Student: The target is the ACT domain of Escherichia coli formyltetrahydrofolate deformylase.

Target sequence: VLRTICPDQKGLIARITNICYKHELNIVQNNEFVDHRTGRFFMRTELEGIFNDSTLLADLDSALPEGSVRELNPAGRRR

Starting minibinder: DERYVNKAFPLDEELGATAVLLRVVRLSDDRDRAYYIVIVKGRRFRMSATVPAGLSDDEVVDIINNR

The two are predicted to dock like this:
Amino acid sequence: VLRTICPDQKGLIARITNICYKHELNIVQNNEFVDHRTGRFFMRTELEGIFNDSTLLADLDSALPEGSVRELNPAGRRR
Amino acid sequence: DERYVNKAFPLDEELGATAVLLRVVRLSDDRDRAYYIVIVKGRRFRMSATVPAGLSDDEVVDIINNR
């Protein structure tokens, strides 16, 4: 499961899905929202496929605004 | 309580991403969940967004398109 927190701005959804495309991943579940008080975008994406964690996280780091937080955990966690 | 849509919109012309808003479901007095797909070079990605309740279809699209 990929969790993404970053400053909200136009194009985040497109960039993240394009990276999923690049890495040949499927999205099993996804939900995003924005906290308007802080201006922060929150996204939780359950991914399916074979991928290299470090390469995926590097692409996300390059595509997301400064101050973003990304966390990638194994599928099947219940929290 | 849900409503079906079927409203296509350009998500990102440079990346070649388009999207289709499929349905909106009431979660609470204050929140709706919008189910949509993103299409990138023929691949479909099923997505959902939490948005304020009571928005029109066009307002929901505008929110997704600006995230």
């Amino acid at each position: 499961v990929l969790r993404t927190i970053c400053p909200d701005q136009k194009g985040l959804i497109a960039r993240i899905t394009n990276i999923c495309y690049k890495h040949e991943l499927n999205i099993v579940q996804n939900n995003e929202f924005v906290d308007h008080r802080t201006g922060r975008f929150f996204m939780r994406t359950e991914l399916e496929g074979i991928f290299n964690d470090s390469t995926l996280l590097a692409d996300l780091d390059s595509a997301l605004p400064e101050g973003s937080v990304r966390e990638l955990n194994p599928a099947g966690r219940r929290r | 309580d849900e409503r079906y849509v079927n409203k296509a919109f350009p998500l990102d012309e440079e990346l070649g991403a388009t999207a289709v808003l499929l349905r909106v479901v009431r979660l609470s007095d204050d929140r709706d969940r919008a189910y949509y797909i993103v299409i990138v070079k023929g691949r479909r990605f099923r997505m959902s967004a939490t948005v304020p309740a009571g928005l029109s279809d066009d307002e929901v699209v505008d929110i997704i398109n600006n995230r």

Tutor: The structures and binding effects here may be plausible, but all are computed rather than measured.

Student: What happens when the binder takes L15Q, R43M, M47K and N66Q?

Tutor: Predicted affinity falls sharply, and no reliable complex emerges. Binder Leu15 originally covers target Ala14, Arg15 and Asn18, while binder Met47 meets target Thr17 and Asn30. Making both polar may spoil that packing.

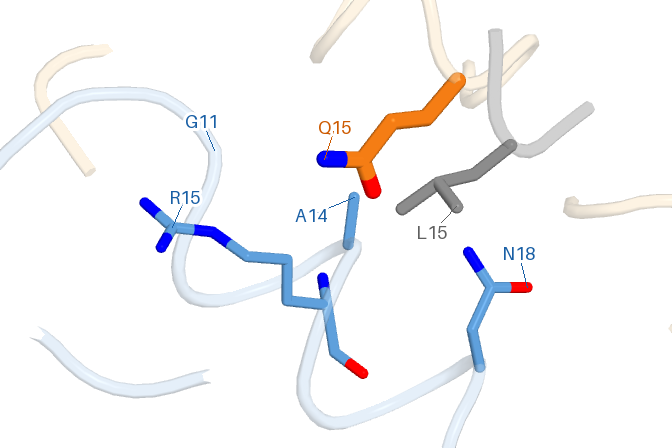
L15Q near target Ala14, Arg15 and Asn18, with the old side chain gray, the new one orange and target residues blue. Only one of the repeated predictions is pictured each time, with dashes for its possible hydrogen bonds; the text counts only contacts that most of the models share.

Student: And K41R, F45V, M47G and R67G?

Tutor: They are expected to hurt badly, leaving the binder's placement uncertain. Much side-chain bulk disappears, including that of binder Arg67, which rests against target Ile13, Phe33, Val34 and Phe41 in the baseline.

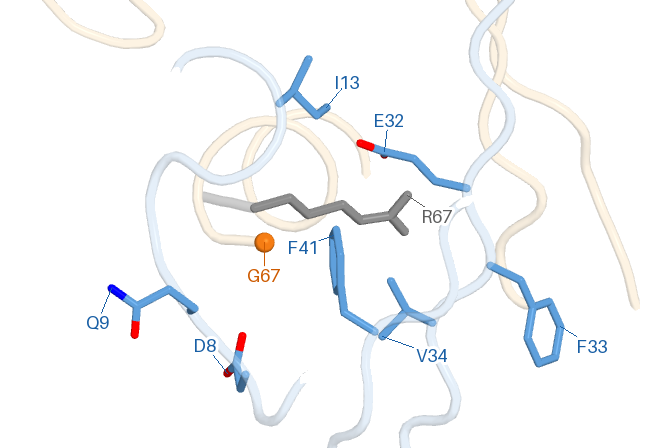
R67G beside target Ile13, Phe33, Val34 and Phe41.

Student: What about F45Y alone?

Tutor: Predicted affinity holds about level, so the baseline stays. The ring still meets target Tyr21 and Ile27, and its hydroxyl hydrogen-bonds to the target backbone at Tyr21 and Leu25. Lost contacts with target Cys20 and, elsewhere, Lys10 may offset this.

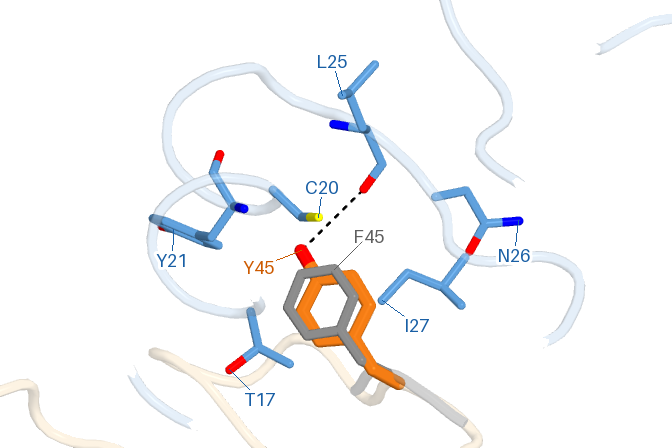
F45Y among target Cys20, Tyr21, Leu25 and Ile27.

Student: How does Y36M fare?

Tutor: Predicted affinity falls steeply. Binder Tyr36 lies against target Ile13 and Glu32 and hydrogen-bonds to the latter, whereas methionine finds no lasting contact. Packing against target Thr17 and Cys20 also suffers. A rigid ring offering a hydroxyl seems to suit that carboxylate.

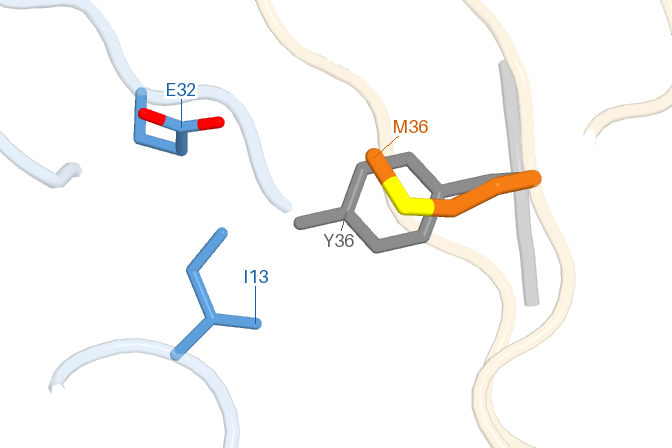
Y36M with target Ile13 and Glu32.

Student: And F45V by itself?

Tutor: This mutation is expected to hurt greatly, with no dependable binding arrangement. Valine is probably too short to fill the hydrophobic space that phenylalanine occupies among target Cys20, Tyr21 and Ile27.

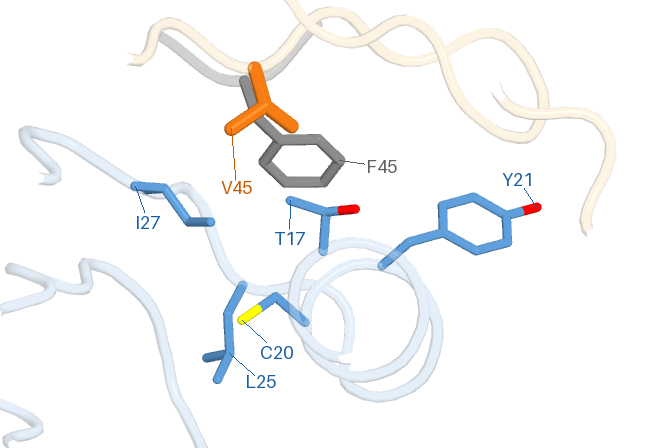
F45V facing target Cys20, Tyr21 and Ile27.

Student: What do V38Q, R43L, F45M and M47Y do?

Tutor: They bring a large fall in predicted affinity, and the binder cannot be placed reliably. Binder Val38 and Met47 both touch target Thr17 in the baseline, so larger, more polar replacements may fit poorly. The binder's Phe45 ring goes too.

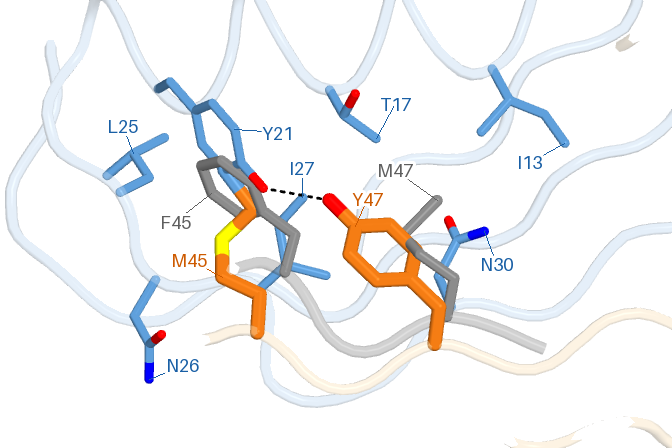
M47Y and F45M near target Thr17, Tyr21, Ile27 and Asn30.

Student: How about K7A, L15E, F45Y and N65F?

Tutor: Modelled affinity falls a long way. Glutamate at binder position 15 only grazes the target helix that leucine covers, and phenylalanine at 65 trades a backbone hydrogen bond to target Lys10 for packing. Since F45Y alone is neutral and binder position 7 makes no stable contact, those two are likelier causes.

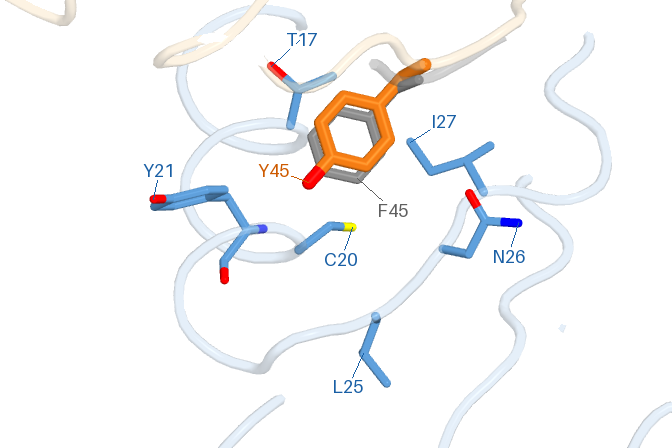
F45Y alongside target Tyr21 and Ile27.

Student: And L11F, F45W, R46I and R67I?

Tutor: These are expected to hurt severely, and the complex is too uncertain to show why. Larger rings might crowd target Ala14 and Tyr21, which binder Leu11 and Phe45 respectively touch in the baseline.

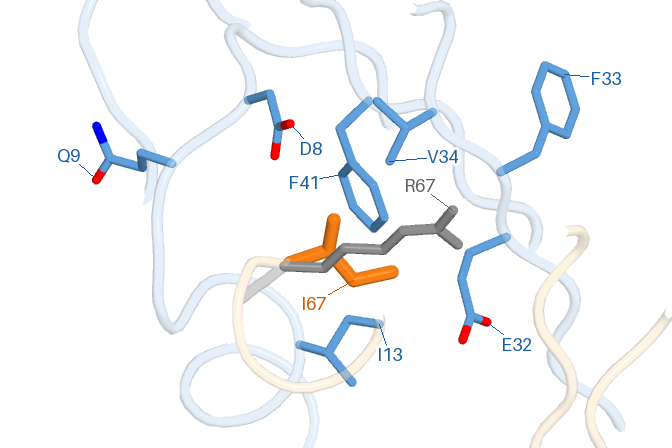
R67I near target Ile13, Val34 and Phe41.

Student: What follows from V40F, K41R, T50I and N65F?

Tutor: Predicted affinity falls heavily, again without a trustworthy structure. Isoleucine cannot reproduce binder Thr50's side-chain hydrogen bond to target Asn31, and phenylalanine may overfill binder Val40's place against target Thr17 and Tyr21.

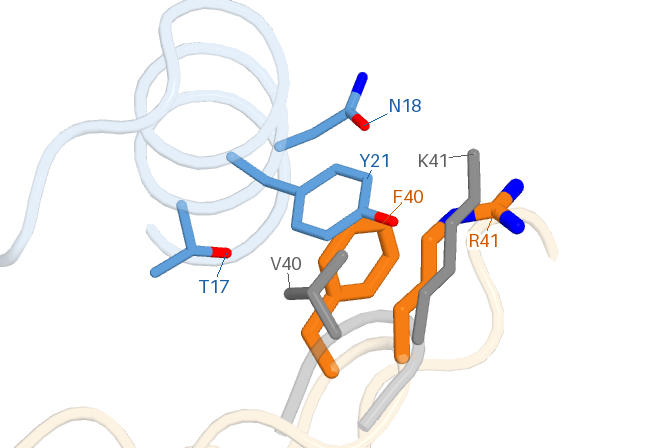
V40F and K41R beside target Thr17, Asn18 and Tyr21.

Student: What of L11F, V40Y, M47F and R67N?

Tutor: Predicted affinity falls. Both new phenylalanines reach target Ile13, and the tyrosine hydrogen-bonds to target Asn18. Binder Asn67 keeps the backbone bonds to target Gly11, Leu12 and Ile13 but packs less than arginine. These mixed changes don't single out a cause.

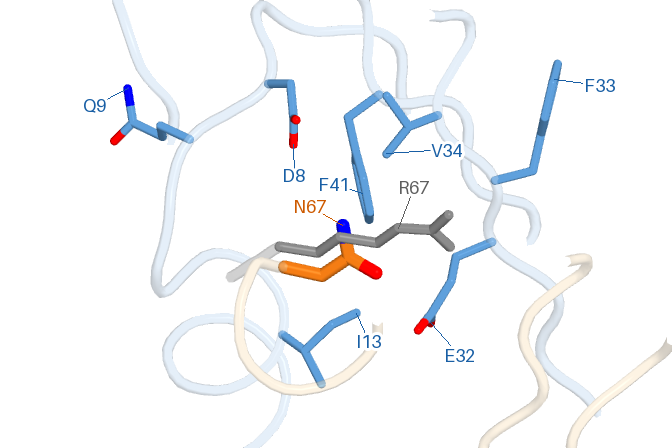
R67N with target Ile13, Phe33, Val34 and Phe41.

Student: And R67N on its own?

Tutor: Predicted affinity rises, making this candidate the baseline. Binder Asn67 keeps those backbone bonds, touches target Ile13 and Phe41, and adds a hydrogen bond to target Asp8. A compact amide apparently suits this loop, suggesting that the aromatic mutations, as a group, burden the previous candidate.

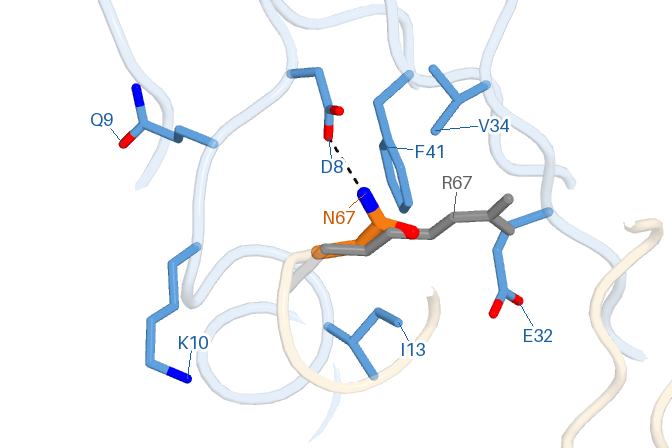
R67N among target Asp8, Ile13 and Phe41.

Student: How do V38D, K41I, F45K and I64M compare?

Tutor: They are expected to hurt greatly, and no clear docking remains. Charges replace binder Val38 and Phe45, which cover target Thr17, Cys20, Tyr21 and Ile27. Burying unpaired charges there is probably costly.

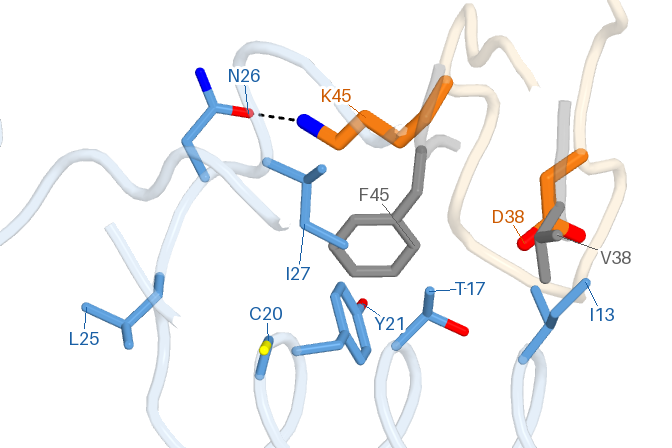
F45K and V38D near target Thr17, Cys20, Tyr21 and Ile27.

Student: What about S48D, T50Y, I64L and N66Q?

Tutor: Computed affinity falls sharply. Binder Ser48 pairs with the target strand and hydrogen-bonds to its Asn30, Asn31 and Glu32, but aspartate keeps only the Glu32 backbone link. Binder position 50 also loses its hydrogen bond to target Asn31, so the strand pairing plausibly loosens.

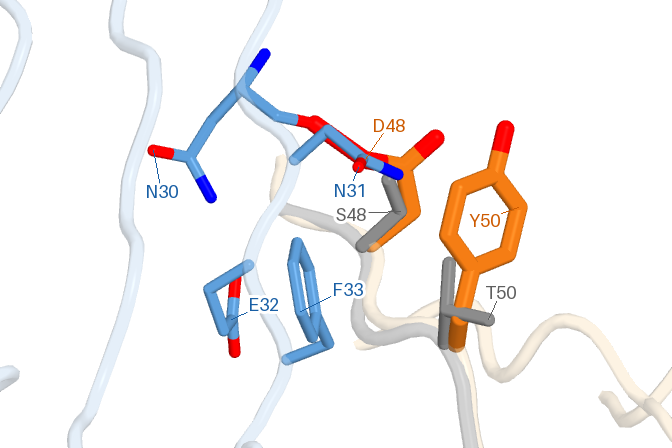
S48D and T50Y along target Asn30, Asn31 and Glu32.

Student: And M47F, A49V, N65Y and N67R?

Tutor: Predicted affinity falls far below the baseline. The restored binder Arg67 forms a salt bridge with target Asp8, but hydrogen bonds from the binder's strand to target Asn30 and Asn31 are lost. Undoing R67N probably contributes as well.

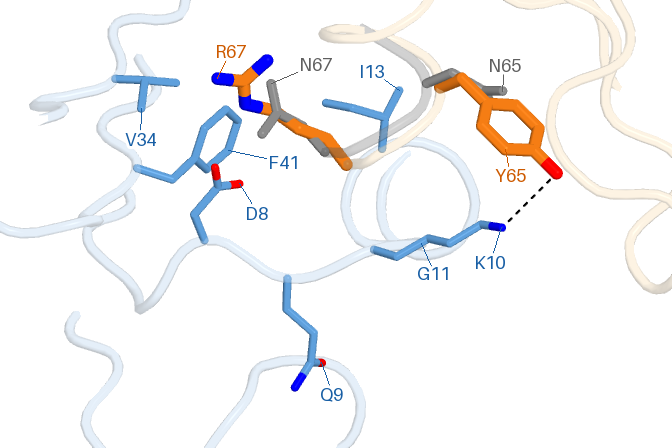
N67R and N65Y beside target Asp8, Lys10 and Phe41.

Student: What happens with L15A, V38L, R43A and R46P?

Tutor: This set is expected to hurt badly, with the binding geometry unresolved. The alanines remove binder Leu15's cover of the target helix and binder Arg43's reach to target Tyr21, Leu25 and Asn26, which may explain it.

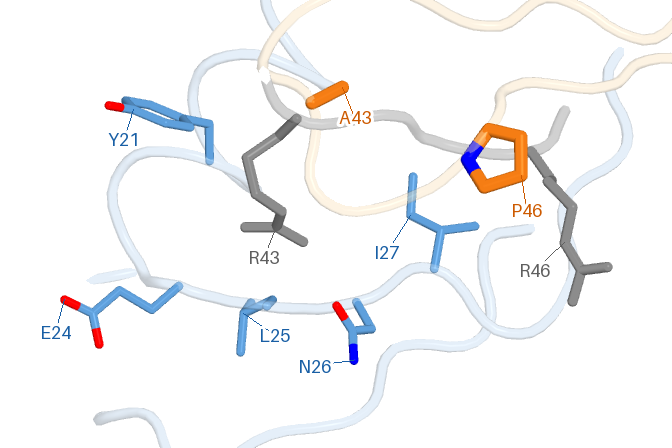
R43A and R46P, laid onto the baseline's pose, near target Tyr21, Leu25, Asn26 and Ile27.

Student: How about A17I, F45Y, R46P and T50E?

Tutor: Together they are expected to help, and all join the baseline. Binder Ile17 settles against target Ala14 and Asn18, where alanine hardly reaches. Binder Tyr45 hydrogen-bonds to the target backbone at Tyr21 and Leu25, and binder Pro46 meets target Ile27. Target Asn31 loses its bond to binder position 50 but gains one from binder Arg33. Fuller packing may be responsible, though no single mutation can be credited.

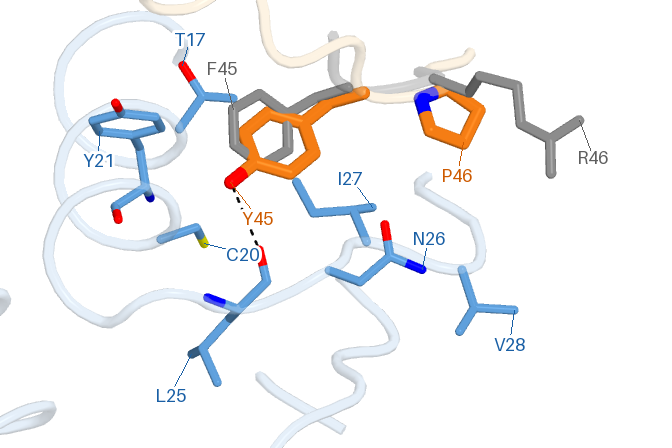
F45Y and R46P with target Tyr21, Leu25, Asn26 and Ile27.

Student: And V40K, E50Y, N66E and N67L?

Tutor: There is a steep fall in predicted affinity. Leucine cannot keep binder Asn67's hydrogen bond to target Asp8. Binder Lys40 bonds to target Asn18 but gives up valine's contact with target Thr17. Either loss could matter.

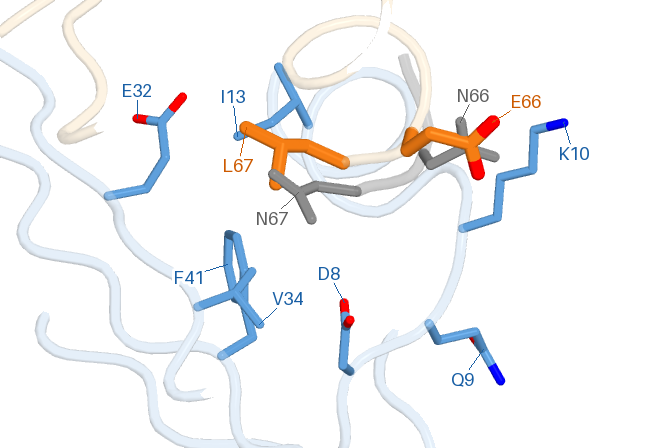
N67L and N66E near target Asp8, Lys10, Ile13 and Phe41.

Student: What do Y36F, V40H, R43Y and N66D do?

Tutor: Modelled affinity falls greatly. Binder His40 and Tyr43 retain their predecessors' packing partners, but Phe36 lacks the hydroxyl that bonds to target Glu32. That echoes Y36M, although this candidate doesn't isolate the effect.

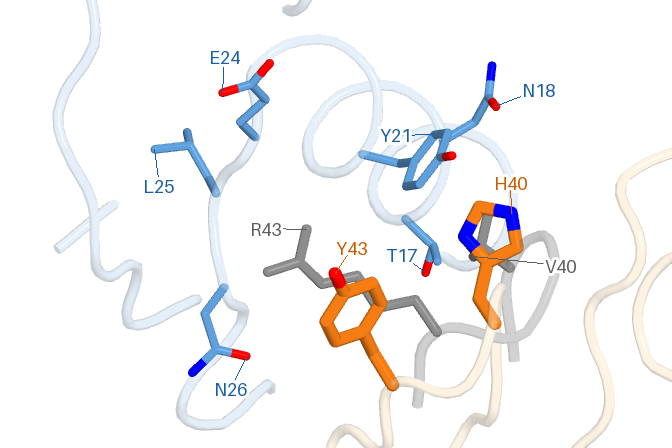
V40H and R43Y beside target Thr17 and Tyr21.

Student: What about D1S, K41R, S48A and A49R?

Tutor: Predicted affinity rises, and this candidate becomes the baseline. Binder Arg49 adds a salt bridge to target Glu32, which alanine merely touches. Binder Arg41 stays against target Tyr21 and gains a hydrogen bond to target Asn18. Binder Ala48 loses serine's side-chain bonds but keeps backbone links to the target strand, while binder Glu50 picks up target Asn31. Binder Ser1 makes no lasting contact. The arginines are plausible contributors, but neither is tested alone.

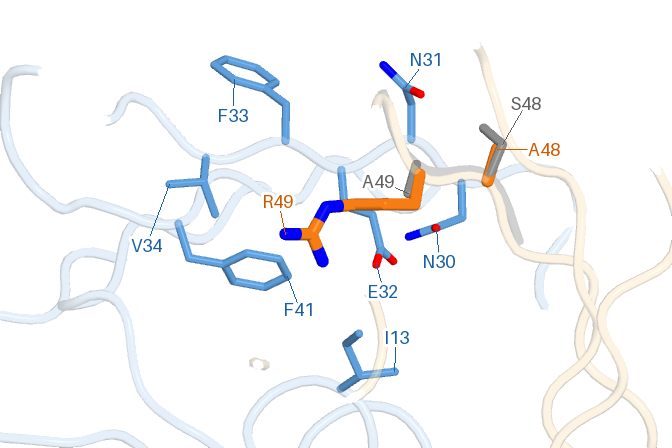
S48A and A49R along target Asn30, Asn31 and Glu32.

Student: Which design is best overall?

Tutor: That candidate, with a confidently modelled interface and predicted affinity far above the start. It carries D1S, A17I, K41R, F45Y, R46P, S48A, A49R, T50E and R67N.

Final sequence: SERYVNKAFPLDEELGITAVLLRVVRLSDDRDRAYYIVIVRGRRYPMAREVPAGLSDDEVVDIINNN

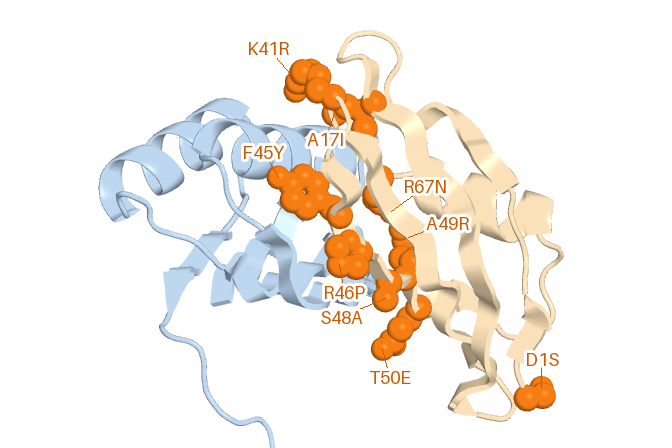
The final complex, with the target pale blue, the binder pale orange and side chains that differ from the start as orange spheres.

Student: So what does this target want from a binder?

Tutor: The predictions favor aliphatic side chains at binder positions 11, 15, 17, 38, 40 and 47, covering the target helix from Ile13 to Tyr21. They favor phenylalanine or tyrosine at binder position 45, between target Tyr21 and Ile27, and tyrosine at 36 to bond with target Glu32.

They also favor backbone pairing from binder positions 48 and 50 to the target strand, and asparagine at 67 to hold the target segment from Asp8 to Ile13. Arginines at binder positions 41 and 49 look useful, on evidence from combined mutations only.

They argue against valine at binder position 45 and methionine at 36 and, less directly, against putting charges or several larger rings into the hydrophobic face.